# Shaping a nanobody against a staphylococcal acyl-CoA dehydrogenase

Target, acyl-CoA dehydrogenase from Staphylococcus: MNDMDNSFLITTEIQRKWIEKFKAIGDTFKAKSEYNDQHSQFPYKNIEWLIKEGYGKLTLPKAYGGEGATIEDMVILQSFLGELDGATALSIGWHVSVVGQIYEQKLWSQDMLEQFAVEINNGALVNRAVSEAEMGSPTRGGRPSTHAVKADDGYILNGVKTYTSMSKALTHIIVAAYIEELESVGFFLVDRNLPGVEIADNWNVLGMRATESHDLILNDVKVPLKHLVETEKSKSAKWLDIAYTKLLFRYSTSC

Starting nanobody, numbered sequentially along the chain: QVQLVESGGGLVQPRGSLRLSCAASGFDISVYRMSWYRQAPGKEREMVSTILSNGDAINYSDSVKGRFTISRDNAKNTVYLHMNSLKPEDTAVYYCNANPAFGNPWGQGTQVTVSS

Folding the sequences together gives this model.
């Protein structure tokens, strides 16, 4: 390889492959960046391109049909992508970080890992619902307002989470909820299209906000028993910490 | 301007057949799973079937299994629902959906009415 400007940073075939793809599309991403930033528009076409090229399965292990990228691969690739368009890098960065965390740490049952890999291979986008943490202090004394009640064949979820604009593209949300039966917090994989799941576009609580607030509203959402995917916080936050420090700070400082 | 436009509904006799179409614009369906849903009067919207990007059909509801077939034509950016042996309980507004459809658009749907 004779790419002299990037030789010090590029160390793997996954990195080389994706950087070549990013160089080929870079003018298109940059051309839309100013318009999207000025109009607070989610970069749908850039995300669609990334999914079509297979970037959505970047951190999914090869055994599950993914690219098998490491956390180092992800950091390098997200840094390059962020130089092209910060909003695109931020948006897809949450998804690839969450997928990397789940599969590296085997956070879910084997059955759910297999099932969810099918979704990722078919265009799924996921993030965790962190609305209380991103909005500061917990609302009612450190207990989430979103709660889950055990039912015959699963759980019934009710509550409201606050989302950023990137949430409009999510197909799945990992929702933290207080489990009434266990008197503890659990994490639920919620399909965006389940009855009772709504994202409130342009919700006017106190007039239109400059950045638009997107709420995730859960109204008697019935999820299967096995979709209680985690009953503790993740054991390591390294994937998500890197997303915050490398991806969010790049996007935030450029805006 | 991401849109899904359903068509092909209408009034049909019991045991009749219909083919519904879902034309997508503003995005390319080729990498996404696509689904049909329906909503009968006074009931919640329910999934009918899902088709994966590779053409594999999954998640047929028990009430339609063996009677309905989901298919896709990626070159036409379109998904179909072939409905056979229609029953009065199949009366509903039928919607298609993609994940992700970038805002997960729901159109107006297409009405299917099976007369008694």
């Amino acid at each position: 390889m004779n790419d002299m400007d990037n030789s010090f940073l590029i160390t793997t075939e996954i990195q080389r492959k994706w950087i070549e793809k990013f160089k080929a599309i870079g003018d298109t991403f940059k051309a839309k960046s100013e318009y999207n930033d000025q109009h607070s528009q989610f970069p749908y076409k850039n995300i669609e391109w990334l999914i079509k090229e297979g970037y959505g399965k970047l951190t999914l292990p090869k055994a599950y049909g993914g690219e098998g990228a490491t956390i180092e691969d992800m950091v390098i690739l997200q840094s390059f992508l962020g130089e092209l368009d910060g909003a695109t890098a931020l948006s897809i960065g949450w998804h690839v970080s969450v997928v990397g965390q789940i599969y590296e740490q085997k956070l879910w049952s084997q059955d759910m890992l297999e099932q969810f890999a099918v979704e990722i291979n078919n265009g799924a986008l996921v993030n965790r619902a962190v609305s209380e943490a991103e909005m500061g202090s917990p609302t009612r004394g450190g207990r989430p307002s979103t709660h889950a009640v055990k039912a015959d064949d699963g759980y019934i979820l009710n509550g409201v989470k606050t989302y950023t604009s990137m949430s409009k593209a999510l197909t799945h949300i990992i929702v933290a909820a207080y489990i009434e039966e266990l008197e503890s917090v659990g994490f639920f994989l919620v399909d965006r299209n389940l009855p009772g799941v709504e994202i409130a576009d342009n919700w006017n609580v106190l007039g239109m906000r400059a950045t638009e607030s997107h709420d995730l509203i859960l109204n008697d959402v019935k999820v299967p028993l096995k979709h209680l995917v985690e009953t503790e916080k993740s054991k390591s936050a390294k994937w998500l910490d890197i997303a915050y420090t490398k991806l969010l700070f790049r996007y935030s400082t450029s805006c | 301007q991401v849109q899904l436009v359903e068509s092909g509904g209408g009034l049909v006799q019991p045991r009749g057949s219909l083919r519904l179409s879902c034309a997508a614009s503003g995005f390319d369906i080729s990498v996404y799973r696509m689904s049909w849903y329906r909503q009968a009067p006074g009931k919640e919207r329910e999934m009918v079937s899902t088709i994966l990007s590779n053409g594999d059909a999954i998640n047929y509801s028990d009430s339609v299994k063996g009677r309905f077939t989901i298919s896709r034509d990626n070159a036409k950016n379109t998904v179909y629902l072939h409905m056979n042996s229609l029953k009065p309980e199949d009366t509903a507004v039928y919607y298609c959906n993609a994940n992700p459809a970038f805002g997960n658009p729901w159109g107006q749907g297409t009405q299917v009415t099976v007369s008694s």

All structures here are computed, and every verdict on binding is a prediction drawn from a modeled interface, not a measurement.

## The CDR2 edge

Problem 1. With the starting nanobody as the reference, what does S53V do in CDR2?

Solution. It is predicted to bind more weakly, so the reference stands. The binder's Ser53 hydrogen-bonds to target Asn122 through both backbone and side chain. Valine keeps the backbone bond, but its side chain can only lean on Asn122. The missing hydroxyl probably explains the loss.

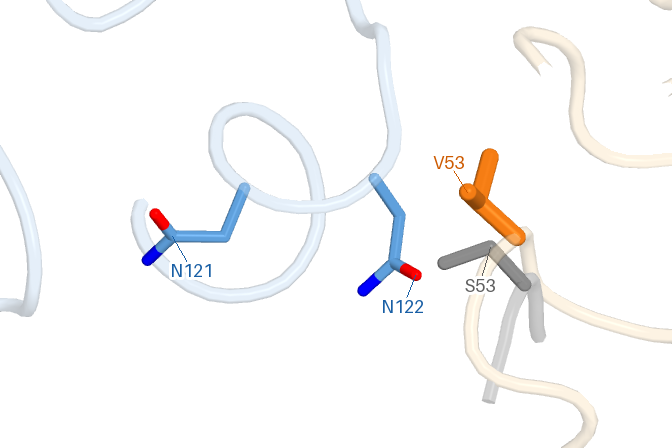
S53V beside target Asn121 and Asn122, with the old side chain gray, the new one orange and target residues blue. Only one of the repeated predictions is pictured each time, with dashes for its possible hydrogen bonds; the text follows the consensus of the predictions, so the two can differ.

## The CDR3 loop

Problem 2. How does N97L/N99D fare in CDR3?

Solution. The calculation disfavors it, and it is dropped. Both asparagines hydrogen-bond to target Asn193. Leu97 replaces its bond with simple packing, while Asp99 keeps a bond but leaves target Thr171 and brings a negative charge near target Asp191. Either the lost bond or the repulsion could be responsible.

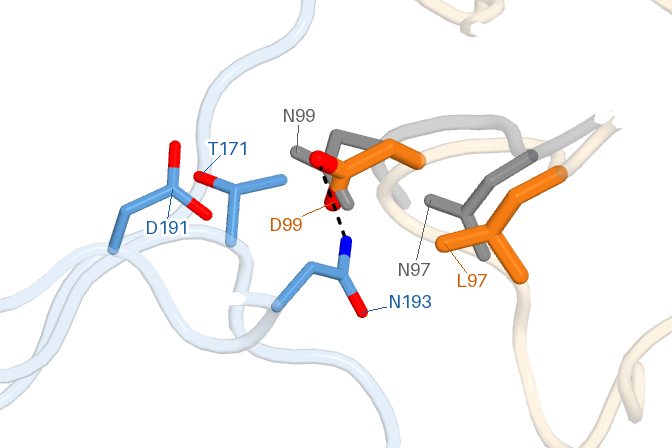
N97L/N99D with target Thr171, Asp191 and Asn193.

Problem 3. What follows from P100Y/F102I, further along the loop?

Solution. Predicted binding is improved, and this becomes the reference. The binder's Pro100 rests on target Gly123, Leu125 and Thr171, whereas Tyr100 packs against target Glu48 and hydrogen-bonds to it. Ile102 keeps the old phenylalanine's contact with target Tyr44 but gives up Glu48. The new polar bond may help, though neither change is tested alone.

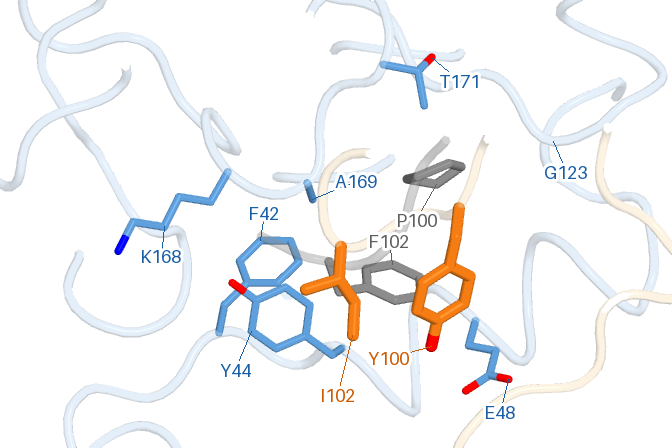
P100Y/F102I amid target residues including Tyr44, Glu48, Gly123 and Thr171.

Problem 4. What happens when N99R/G103K adds positive charge to CDR3?

Solution. The pair is computed to be strongly unfavorable and is discarded. In the reference, the binder's Asn99 contacts target Asn122 and Thr171, and Gly103 makes a backbone hydrogen bond with target Lys168. The variant cannot be placed reliably, so crowding by the long side chains is only a guess.

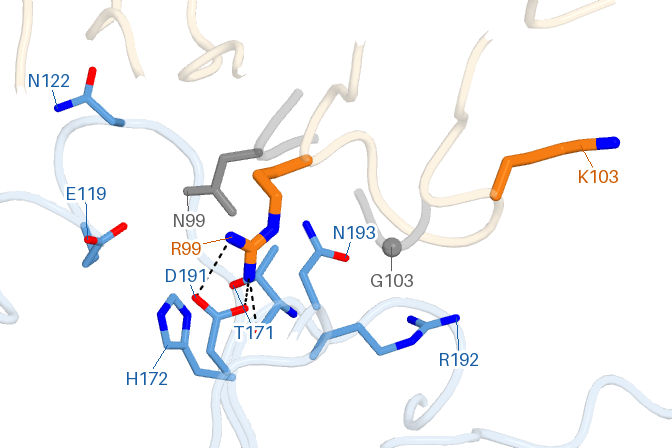
N99R/G103K near target Glu119, Asn122, Thr171 and Asn193.

Problem 5. And what about a negative charge, through N104E?

Solution. Predicted binding is sharply reduced, leaving the reference as it is. The binder's Asn104 lies against target Asn193, but with glutamate the model finds no dependable arrangement. An acid may be unwelcome in a region that includes target Asp191.

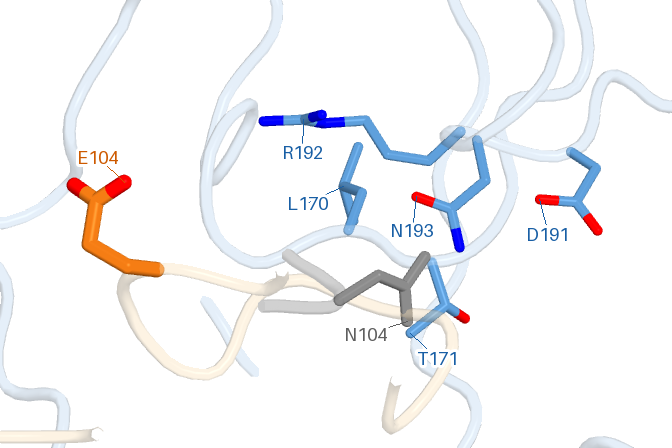
N104E laid onto the reference pose, near target Thr171, Asp191 and Asn193.

Problem 6. How does A57P/Y100N, spanning CDR2 and CDR3, compare?

Solution. It is predicted to bind more tightly and takes over as the reference. Binder position 57 has no lasting target contact as either residue. The nanobody shifts, and Asn100 leaves target Glu48 to hydrogen-bond with Glu119 and the backbone of Asn122, nestling against Gly123, Ala124 and Thr171. A small amide seems well suited to this polar niche, although an indirect contribution from Pro57 remains possible.

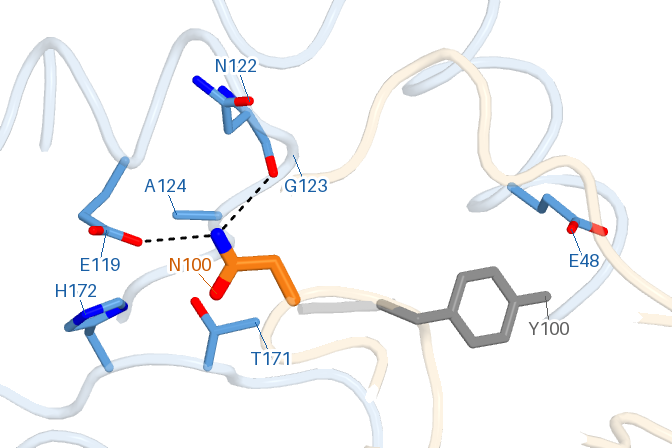
Y100N with target Glu48, Glu119, Asn122, Gly123 and Thr171.

Problem 7. What comes of removing a CDR3 side chain with N99G?

Solution. The calculation favors it, and Gly99 joins the reference. The hydrogen bond from the binder's Asn99 to target Asn193 is replaced by one from the glycine backbone, and binder Asn104 gains packing against Asn193. Glycine's small size and flexibility may let the loop settle closer.

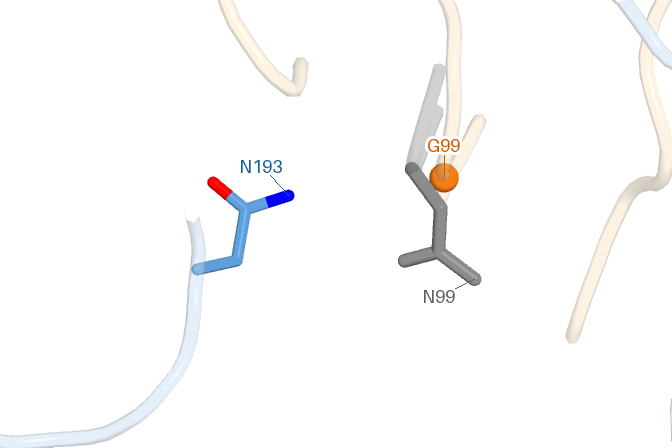
N99G beside target Asn193.

Problem 8. What does N100L/N104D do to this loop?

Solution. It is predicted to bind far more weakly and is set aside. The binder's Leu100 loses both of the asparagine's hydrogen bonds and touches only target Thr171, while Asp104 loses hold of target Asn193. The pose shifts, and binder Arg33 stops packing against target Glu119 and Asn122. This round cannot divide the blame between the changes.

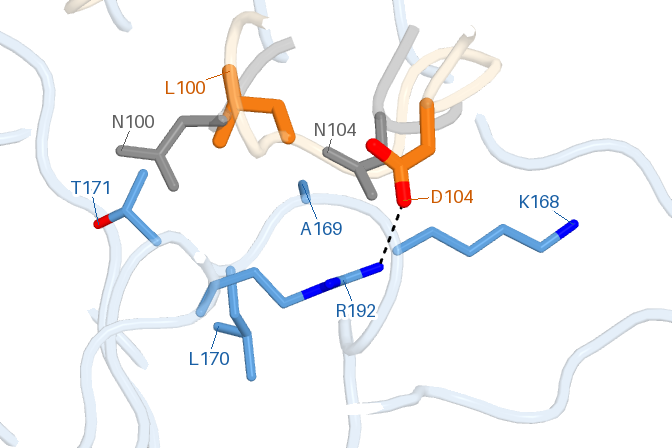
N100L/N104D near target Lys168, Thr171 and Arg192, with the old binder laid onto the new pose.

## Where the three loops meet the target

Problem 9. How does S53D/N100S fare across CDR2 and CDR3?

Solution. The calculation strongly disfavors it, so the reference holds. Both original binder residues hydrogen-bond to target Asn122, and the variant yields no trustworthy pose. Serine may be too short to bridge target Glu119 and Asn122, or aspartate may be a poor substitute for the hydroxyl at 53.

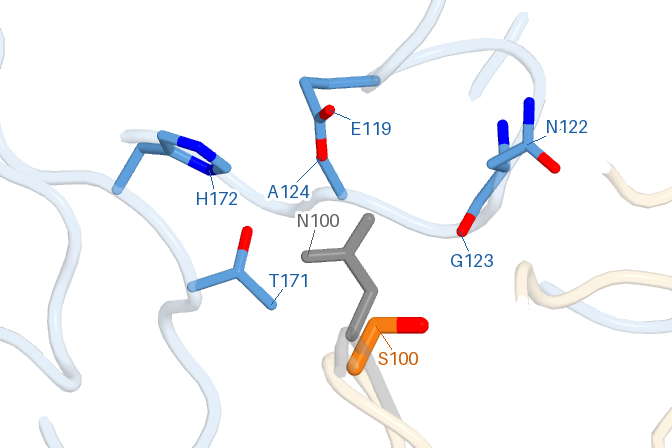
N100S laid onto the reference pose, among target Glu119, Asn122 and Thr171.

Problem 10. What is the effect of G26N/Y32V in CDR1?

Solution. Predicted binding is greatly reduced, and neither change is kept. Binder position 26 only grazes the target before and after. Tyr32 rests against target Ile51 and Gly123, whereas the shorter valine hardly reaches the surface, and binder Arg33 loses its backbone bond to target Asn122. Losing the aromatic ring is the likelier cause, though it is not isolated.

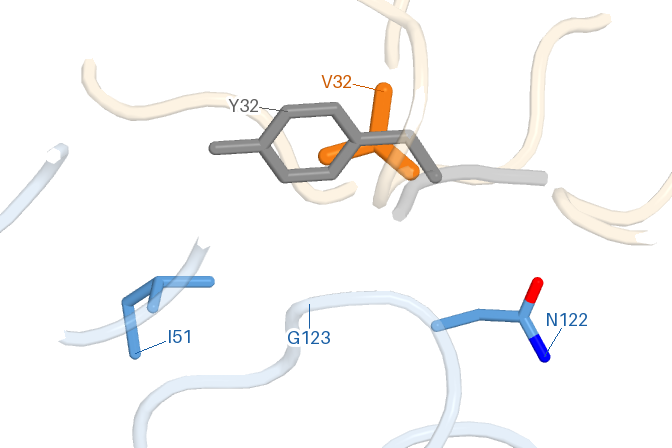
Y32V with target Ile51, Asn122 and Gly123.

Problem 11. Back in CDR3, what does I102L/N104Y bring?

Solution. It is computed to be unfavorable and is not adopted. The binder's Leu102 adds contacts with target Ile47, Glu48 and Ala169, but Tyr104 abandons target Asn193 for Tyr44. Binder Asn100, though unchanged, loses its bonds to target Glu119 and Asn122. The extra packing apparently fails to repay the disturbed polar network.

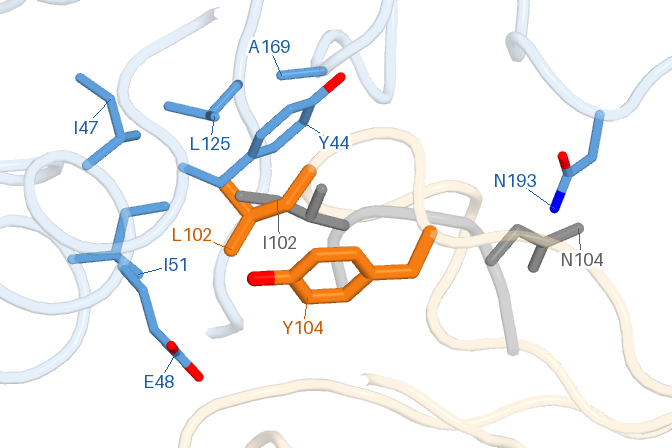
I102L/N104Y among target Tyr44, Ile47, Glu48, Ala169 and Asn193.

Problem 12. How does D28S/N100H, in CDR1 and CDR3, compare?

Solution. Predicted binding is reduced, and the reference stays. The binder's His100 preserves the asparagine's hydrogen bonds and also touches target His172. Ser28, however, forfeits the aspartate's salt bridge to target Lys52, and Arg33 loses its backbone bond to target Asn122. These losses may explain the result, so histidine's own effect is unsettled.

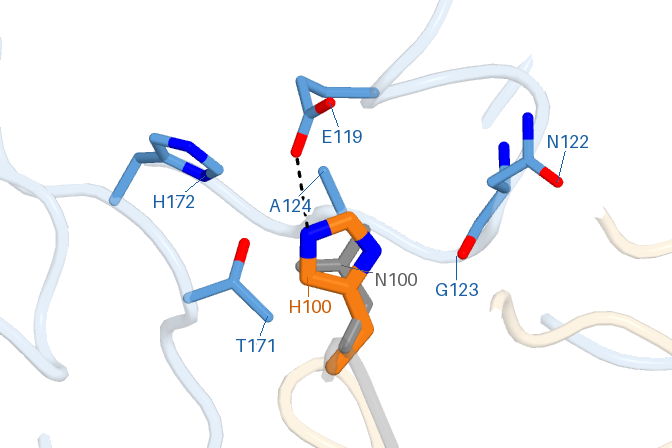
N100H with target Glu119, Asn122, Thr171 and His172.

Problem 13. What does N100L do alone?

Solution. It is strongly disfavored by the calculation and is dropped. No reliable pose emerges. Leucine is close to asparagine in size, but its side chain cannot hydrogen-bond to target Glu119 or Asn122, which suggests that polarity matters here. This change could by itself account for round 8.

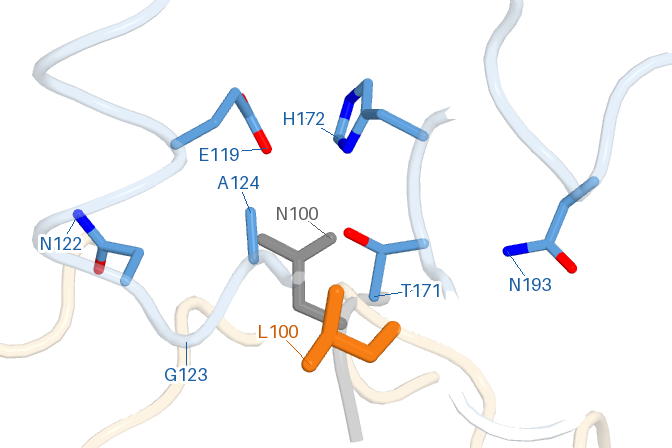
N100L laid onto the reference pose, near target Glu119, Asn122 and Thr171.

Problem 14. What results from a larger CDR2 side chain, L52Y?

Solution. The variant is predicted to bind more weakly, and Leu52 remains. Tyrosine packs against the same target residues, Val118 and Asn122, while binder Arg33 loses its backbone bond to Asn122. The ring may nudge the loops without gaining anything in return.

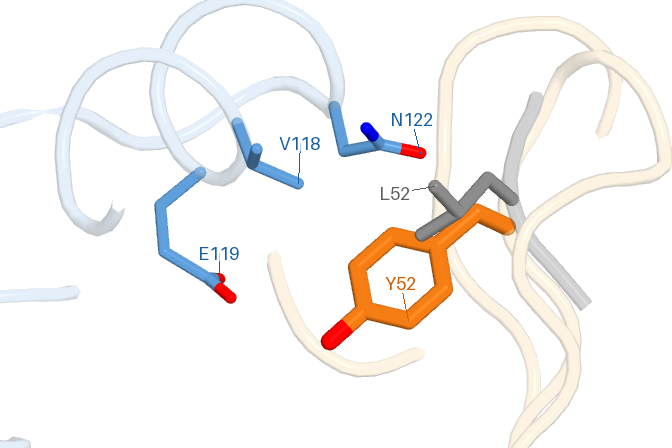
L52Y beside target Val118, Glu119 and Asn122.

## The whole interface

The best design comes from round 7 and carries A57P/N99G/P100N/F102I. It is predicted to bind far more tightly than the start, with a confidently modeled interface.

Final nanobody: QVQLVESGGGLVQPRGSLRLSCAASGFDISVYRMSWYRQAPGKEREMVSTILSNGDPINYSDSVKGRFTISRDNAKNTVYLHMNSLKPEDTAVYYCNAGNAIGNPWGQGTQVTVSS

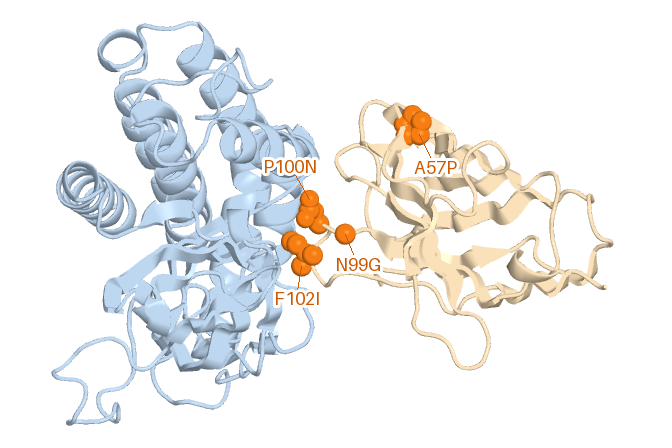
The final complex, with the target pale blue, the binder pale orange and side chains that differ from the start as orange spheres.

The predictions favor a polar network around target Glu119 and Asn122, supplied by the binder's Asn100 amide, Ser53 hydroxyl and Arg33, which forms a salt bridge to Glu119. At target Asn193, they favor a glycine backbone at binder position 99 and a neutral amide at 104.

Around this center, the favored design sets Tyr32 on target Ile51 and Gly123, Leu52 on target Val118, Ile102 on target Tyr44, and Asp28 opposite target Lys52. Evidence for these side chains comes from paired changes, except at 52.

The calculations argue against valine at binder position 53, leucine at 100, extra bulk at 52 and an acid at 104. Charges at 99 or 103 are also suspect, though tried only in pairs. Added packing is not predicted to pay when it disturbs the central hydrogen bonds.